The target is a DUF3592 domain-containing protein from Bacillota.

Target sequence: MKKLQINCTQTTQGRVKQLKSKGQDFPTIITVEYEVDSTFYEIRESIKLKSQPIRKGSITIGQKKVAIMGSSSVGSLVKVNYNPDNPSEAYLADNIGKVNV

Starting minibinder sequence: STEDEVIAALRYLYERLRAAAARGDRDAAIRIVSSFRAVVRRYRANGGDLDDLIDDDNDDMWIEFYDIMDELDL

Co-folded model of the target and the binder:
Amino acid sequence: MKKLQINCTQTTQGRVKQLKSKGQDFPTIITVEYEVDSTFYEIRESIKLKSQPIRKGSITIGQKKVAIMGSSSVGSLVKVNYNPDNPSEAYLADNIGKVNV
Amino acid sequence: STEDEVIAALRYLYERLRAAAARGDRDAAIRIVSSFRAVVRRYRANGGDLDDLIDDDNDDMWIEFYDIMDELDL
Repeated sequence: MKKLQINCTQTTQGRVKQLKSKGQDFPTIITVEYEVDSTFYEIRESIKLKSQPIRKGSITIGQKKVAIMGSSSVGSLVKVNYNPDNPSEAYLADNIGKVNV
Repeated sequence: STEDEVIAALRYLYERLRAAAARGDRDAAIRIVSSFRAVVRRYRANGGDLDDLIDDDNDDMWIEFYDIMDELDL
């Protein structure tokens, strides 16, 4: 678990403000706005994906990519974990990708 | 691994992009963005998966890369 994630001990709902993509060679960047004690904050992350096999019967015929956090669109509510001592420190609770080795 | 080598190459290009942007060298930044795309495209053409290049530790790289590209209208 990353040092930032350790300090983000409080949870709130954030709202997706923007989804930005620059094509297939780059990840989609999600911008989320959230409120803590009547102050608005904003964080940005790359959307983490996982591969899902496409099957016909028991045979894998392809792969598709799905967001680990699930589908999101502008206006969607998402879970934000934030540092109560510095609420600009935050991360998307459900957008956790591969752990560092 | 192949992923580690590609990530190292992308981080090198990202650091060069930051330096070019800091000095206002638009022509260098454009060339670096082109090189970055080429590295990713080659990786994907060889069967690589973009999501293996994305992790919790390199969000800053991708986000700053996007910010610089937007500034340069790329």

All structures and binding effects described here are computer predictions, not laboratory measurements.

The first mutant of the binder carries p.Asp51Glu, and its predicted affinity is about the same as that of the starting design, which serves as the template. In a binder loop, Asp51 rests against the target's Leu49 and forms a salt bridge with target Lys65. Glutamate, one carbon longer and equally charged, does the same, although binder Asp56 loses its salt bridge to target Lys2. The swap is not kept.

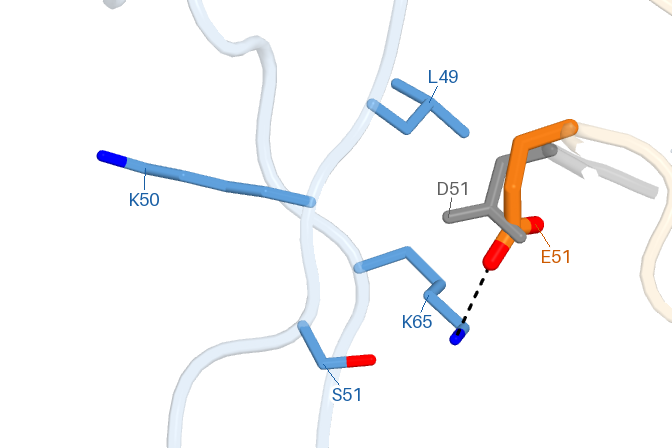
The p.Asp51Glu swap near target Leu49, Ser51 and Lys65, with the old side chain gray, the new one orange and target residues blue. Each close-up shows one of several predicted models, with close polar atoms joined by dashes; the text goes by what most predictions agree on, which may be fewer bonds.

Further along the loop, p.Asp57Glu leaves predicted binding essentially unchanged. Asp57 pairs with the target's Lys2, whereas Glu57 finds no lasting partner, and neighboring Asp56 gives up its salt bridge to Lys2 and its hydrogen bond to the target's Gly97 backbone. These links appear dispensable, perhaps because water competes well for exposed charges. The template stays as it is.

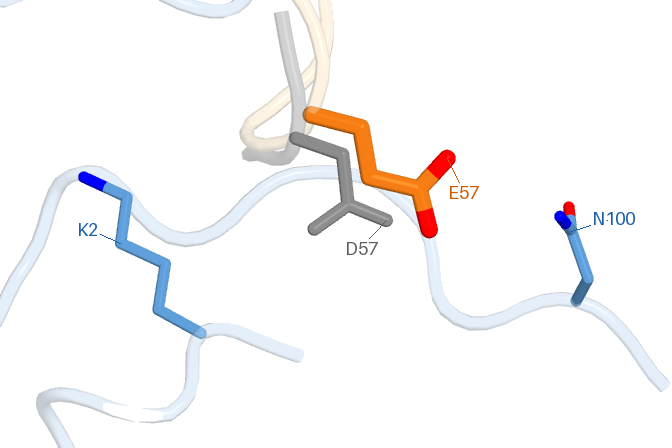
Binder p.Asp57Glu with target Lys2 and Asn100.

With p.Arg44Tyr, in the binder's second helix, predicted affinity hardly moves. The arginine hydrogen-bonds to target Gln24 and forms a salt bridge with target Asp25, while tyrosine offers only a hydrogen bond to the Gln24 backbone. Binder Arg37 now pairs with Asp25, which may compensate for the missing charge. The template keeps its arginine.

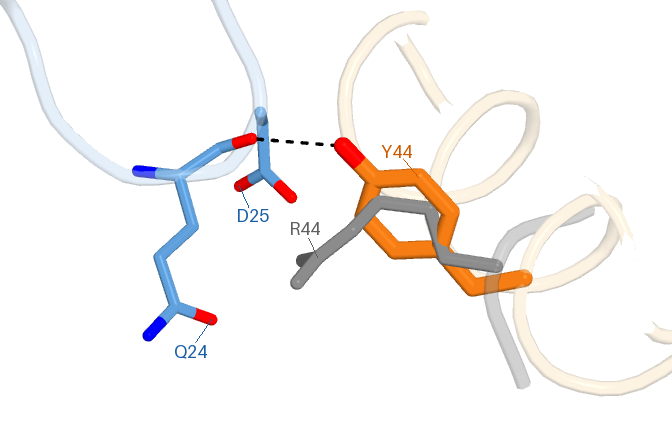
Binder p.Arg44Tyr with target Gln24 and Asp25.

The next mutant, p.Arg37Met, is predicted to bind about as well as the template. Arg37, also in the second helix, leans on the target's Phe26, and methionine does likewise. This suggests that the ring mainly needs a stretch of nonpolar chain here, which both residues supply. Nearby contacts reshuffle, and the swap is set aside.

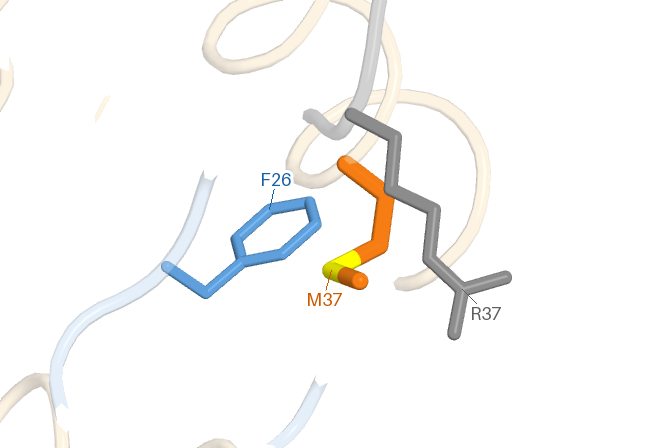
Binder p.Arg37Met with target Phe26.

In the third helix, p.Ile63Asp makes predicted binding far weaker. Ile63 nestles against the target's Ile29, Arg44 and Glu45, which lie on strands. The mutant cannot be placed reliably on the target, so its contacts are unknown. A plausible explanation is that a short, charged side chain is a poor cover for Ile29 and brings negative charge close to Glu45. Isoleucine stays.

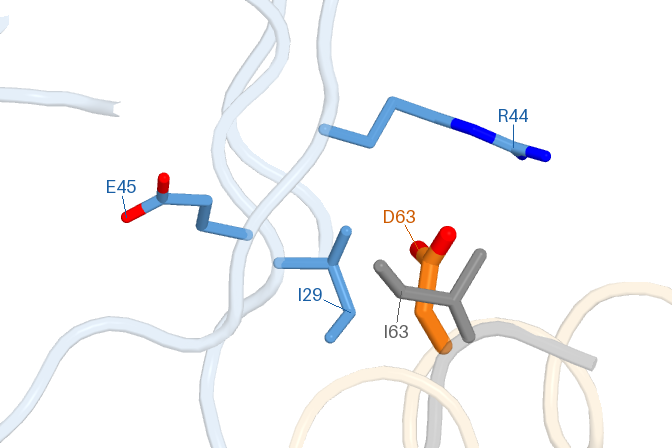
Binder p.Ile63Asp, overlaid on the template's pose, with target Ile29, Arg44 and Glu45.

One helical turn along comes p.Tyr66Gln, and predicted affinity is higher. Tyr66 spreads across target Lys20, Ser21, Lys22, Phe26 and Ile29, hydrogen-bonding to the backbone at Lys22 and Pro27. Glutamine still touches Lys22, Phe26 and Ile29 and keeps the bond to Pro27. The reduced footprint does not itself explain the gain, though a slimmer, more flexible side chain may settle here more easily than a ring. This mutant becomes the template.

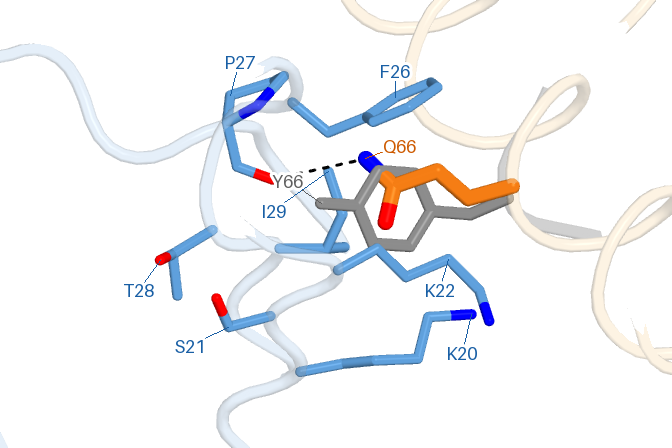
Binder p.Tyr66Gln with target residues including Lys22, Phe26, Pro27 and Ile29.

Combining p.Asp49Ala with p.Trp62Phe makes no appreciable difference to predicted binding. In the loop, Ala49 only grazes target Lys65, with which the aspartate forms a salt bridge. In the third helix, Phe62 still meets target Pro27 but, being smaller than tryptophan, no longer reaches Phe26. A new salt bridge between binder Glu3 and target Lys98 may offset these losses. Neither swap is carried forward.

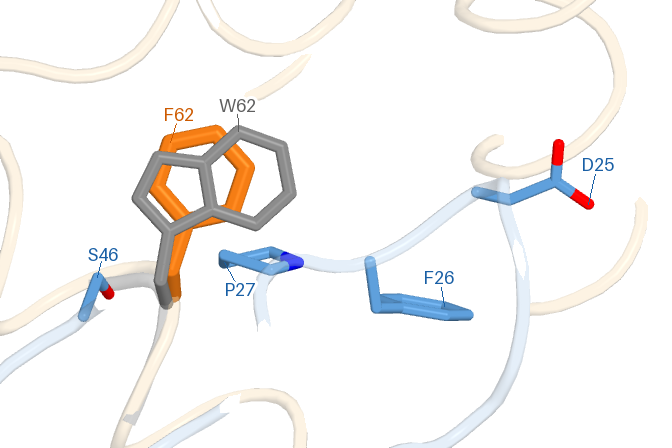
Binder p.Trp62Phe with target Asp25, Phe26, Pro27 and Ser46.

Predicted affinity is lower for p.Asp59Tyr. Early in the third helix, Asp59 hydrogen-bonds to target Ser46 and pairs with target Lys48, while sitting close to the like charge of target Glu45. Tyrosine removes that repulsion and lies against Glu45 and Ser46, but it loses both the hydrogen bond and the salt bridge. Binder Asp51 also parts from target Lys65. The aspartate's polar links seem to outweigh its awkward neighbor, and it is retained.

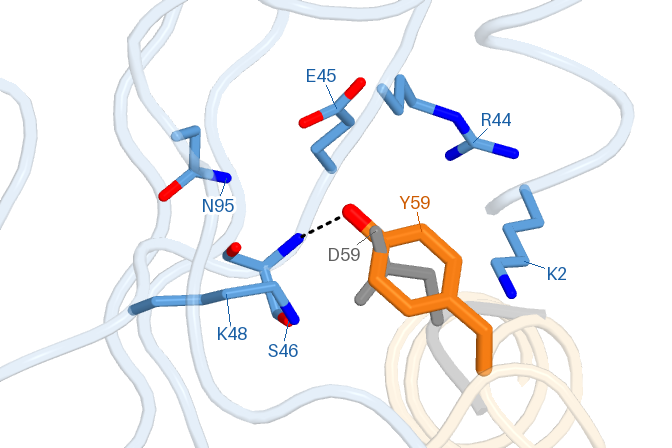
Binder p.Asp59Tyr with target residues including Glu45, Ser46 and Lys48.

The mutant bearing p.Val40Lys and p.Arg44Lys, both in the second helix, matches the template in predicted affinity. Val40 touches target Asp25, and Lys40 instead hydrogen-bonds to that residue's backbone. Lys44 keeps neither the arginine's hydrogen bond to target Gln24 nor its salt bridge to Asp25, and binder Arg41 lets go of Asp25 too. These charge pairs apparently contribute little, unless the new bond makes up for them. The template is unchanged.

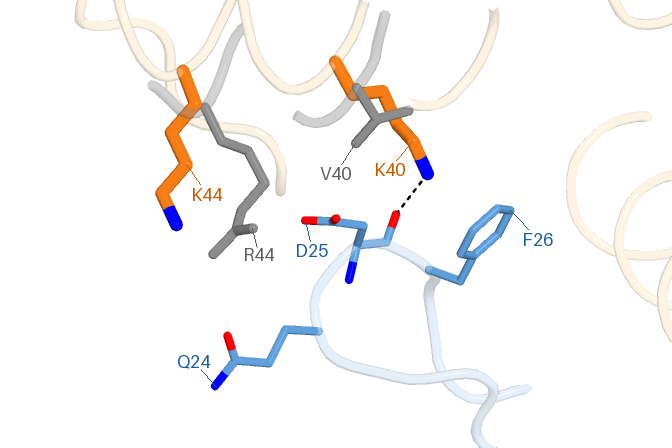
Binder p.Val40Lys and p.Arg44Lys with target Gln24, Asp25 and Phe26.

Late in the third helix, p.Met69Lys gives weaker predicted binding. Met69 lies against the target's Lys22 and Phe26. Lysine still reaches the ring but puts a positive charge beside Lys22, and binder Gln66 loses touch with target Lys22 and Ile29. Repulsion probably unsettles this part of the interface, so methionine remains.

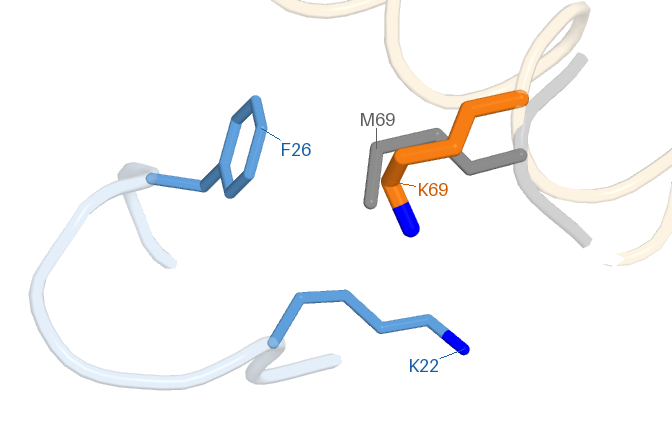
Binder p.Met69Lys with target Lys22 and Phe26.

Tested on the template containing Gln66, p.Asp51Glu has no real effect on predicted affinity. This time glutamate trades the aspartate's salt bridge with target Lys65 for a hydrogen bond to the backbone of target Leu49, while staying in contact with that leucine. The exchange looks roughly even, and the swap is not adopted.

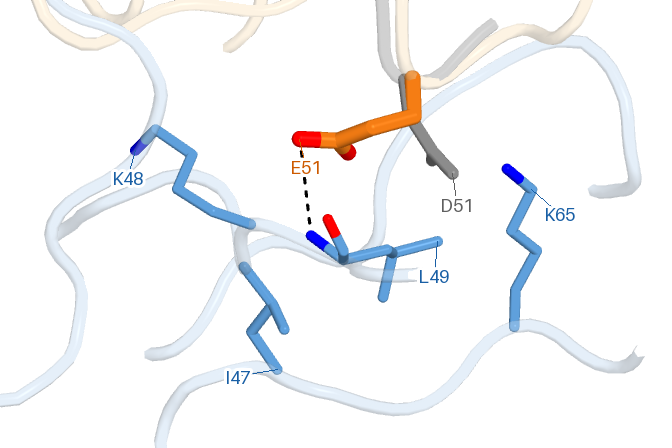
Binder p.Asp51Glu with target Ile47, Lys48, Leu49 and Lys65.

For p.Phe65Leu, predicted binding is neither stronger nor weaker. The binder's Phe65, in the third helix, presses against target Phe26, and leucine preserves that contact, although binder Gln66 slips off the ring. A hydrophobic side chain seems sufficient here, with no need for an aromatic one. The template retains Phe65.

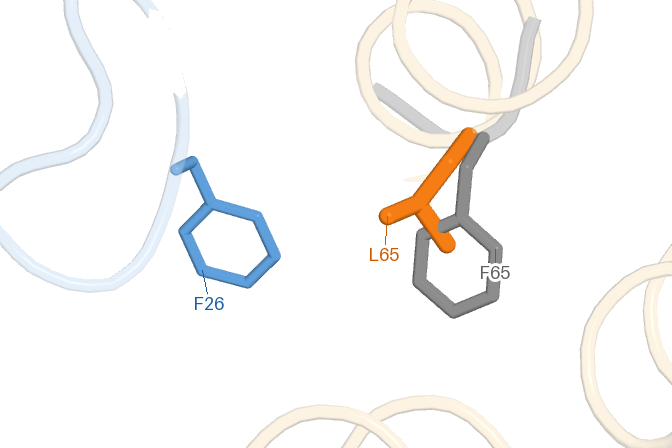
Binder p.Phe65Leu with target Phe26.

When p.Val40Thr and p.Ile63Met are made together, predicted affinity is much lower. Thr40 scarcely reaches target Asp25, which the valine touches, and binder Arg41 also loses some contact there. Met63 meets the target's Ile29 and Arg44 but, unlike isoleucine, not Glu45. The earlier aspartate result makes position 63 a suspect, yet neither swap is tested alone, so the blame cannot be assigned. Both are discarded.

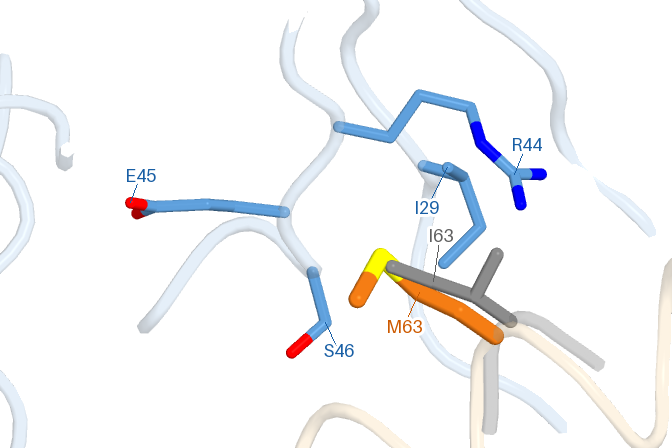
Binder p.Ile63Met with target Ile29, Arg44, Glu45 and Ser46.

A mutant with only p.Ile63Gln is predicted to bind more weakly than the template. Glutamine stays against target Ile29 and Arg44 and adds a hydrogen bond to the backbone of that arginine, but it loses Glu45. In the binder's loop, Ile54 and Asp56 lose contact with target Lys48 and Lys2, respectively. The added bond apparently cannot replace the fit of a branched, nonpolar side chain, and Ile63 is kept.

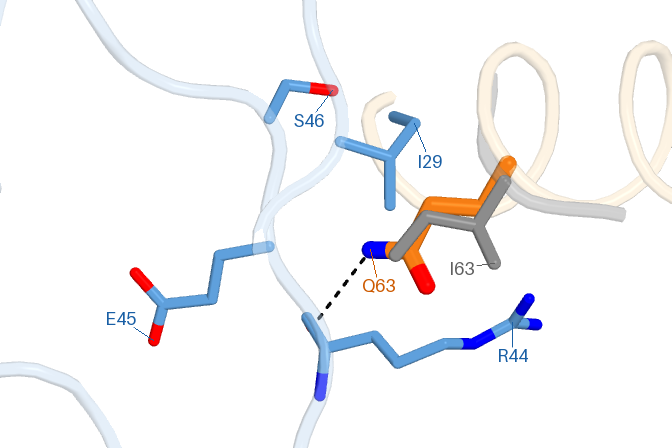
Binder p.Ile63Gln with target Ile29, Arg44, Glu45 and Ser46.

Back in the loop, p.Leu50Phe yields stronger predicted binding. Leu50 touches target Asp25 and Phe26, and phenylalanine covers both while extending to Pro27. Flat aromatic rings sit well against proline and other aromatics, so fuller coverage of this target loop is a likely source of the gain. Binder Arg37 also comes into contact with Asp25. Phe50 joins Gln66 in the template.

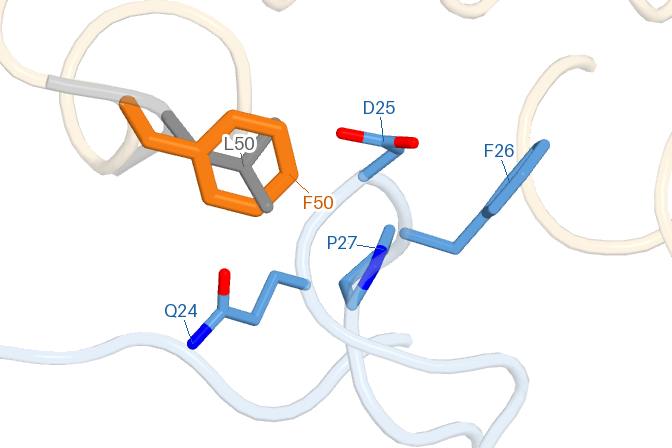
Binder p.Leu50Phe with target Gln24, Asp25, Phe26 and Pro27.

The loop swaps p.Asp51Glu and p.Ile54Val together lead to higher predicted affinity. Glu51 keeps the aspartate's contact with target Leu49 and its salt bridge to target Lys65, and adds a hydrogen bond to target Ser51. Val54, though smaller than isoleucine, still touches target Pro27 and Lys48. Binder Asp59 gains a hydrogen bond to the target's Ser46 backbone. Glu51 alone makes no difference on earlier templates and Val54 is never tested alone, so the credit belongs to the pair. Both enter the template.

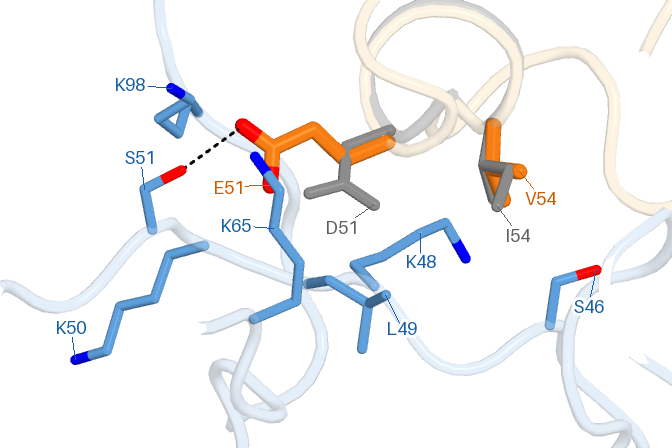
Binder p.Asp51Glu and p.Ile54Val with target residues including Lys48, Leu49, Ser51 and Lys65.

Predicted binding holds steady with p.Gln66Met. Methionine keeps the glutamine's contacts with target Lys22, Phe26 and Ile29 and reaches Lys20, but it cannot donate the hydrogen bond to the Pro27 backbone. That bond therefore seems replaceable, which fits the idea that a slender, flexible shape matters more here than polarity. Gln66 remains in the template.

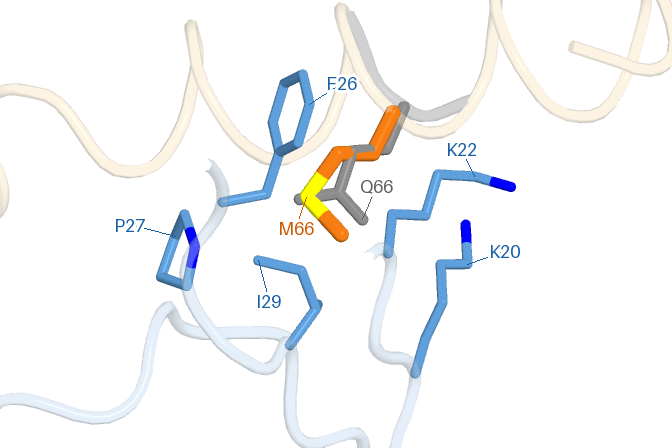
Binder p.Gln66Met with target Lys20, Lys22, Phe26, Pro27 and Ile29.

On the current template, p.Ile63Asp results in far lower predicted affinity. This time the contacts can be read: aspartate touches target Ile29 and forms a salt bridge with target Arg44, but loses the isoleucine's contact with Glu45. Even a complementary charge does not rescue it, probably because stripping water from a carboxylate beside Ile29 is costly and the nonpolar fit is gone. The swap is dropped.

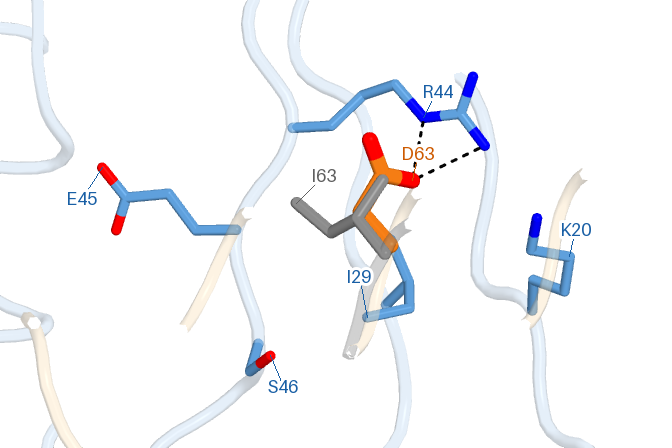
Binder p.Ile63Asp with target Lys20, Ile29, Arg44, Glu45 and Ser46.

Near the end of the third helix, p.Asp70Glu leaves predicted affinity much as it is. Asp70 forms salt bridges with target Lys20 and Lys22. Glutamate lies along both lysines but pairs only with Lys20. Either acid seems to suit this positive patch, and the template keeps Asp70.

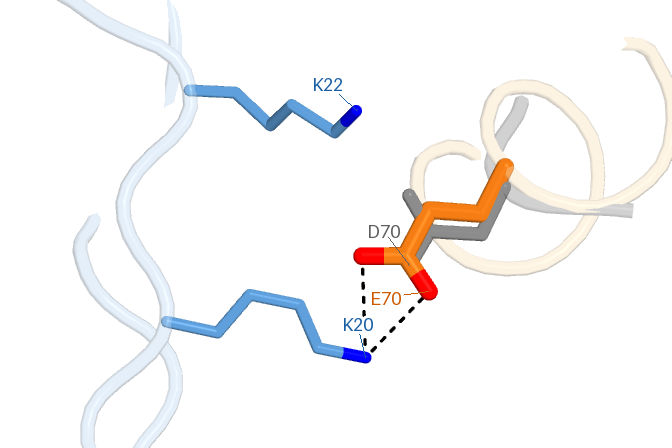
Binder p.Asp70Glu with target Lys20 and Lys22.

The best design overall carries p.Leu50Phe, p.Asp51Glu, p.Ile54Val and p.Tyr66Gln, and its predicted binding is far stronger than that of the starting design.

Final minibinder sequence: STEDEVIAALRYLYERLRAAAARGDRDAAIRIVSSFRAVVRRYRANGGDFEDLVDDDNDDMWIEFQDIMDELDL

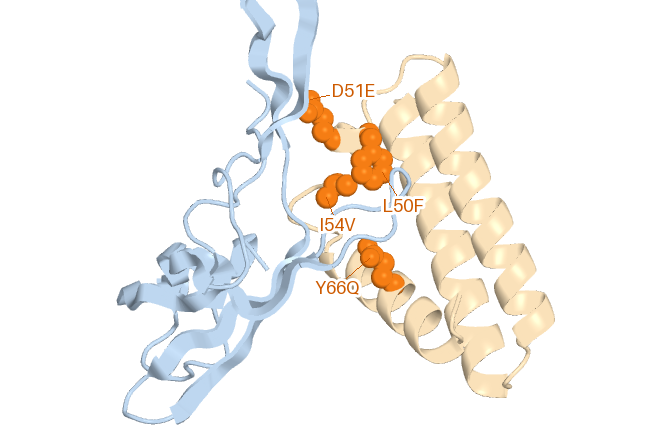
The whole final complex, with the target pale blue, the binder pale orange and side chains that differ from the start shown as orange spheres.

The predictions favor a binder that surrounds the target's Phe26 and Pro27 with nonpolar side chains and covers its Ile29. Binder Phe36, Phe50, Trp62, Phe65 and Met69 gather around Phe26, with phenylalanine preferred to leucine at position 50 and either acceptable at 65. The branched, hydrophobic Ile63, set against target Ile29, Arg44 and Glu45, is the most sensitive residue tested. Position 66 does best with a slender side chain, glutamine or methionine, in place of tyrosine.

Around this center, the predictions favor binder Asp59 facing target Ser46 and Lys48, Glu51 together with Val54 in the loop, and either acid at position 70 beside target Lys20 and Lys22. The salt bridges made by binder positions 44, 49 and 57 appear more negotiable. The changes to avoid are a polar or acidic residue at binder position 63, a bulky ring in place of Asp59, and a positive charge at position 69 next to the target's Lys22.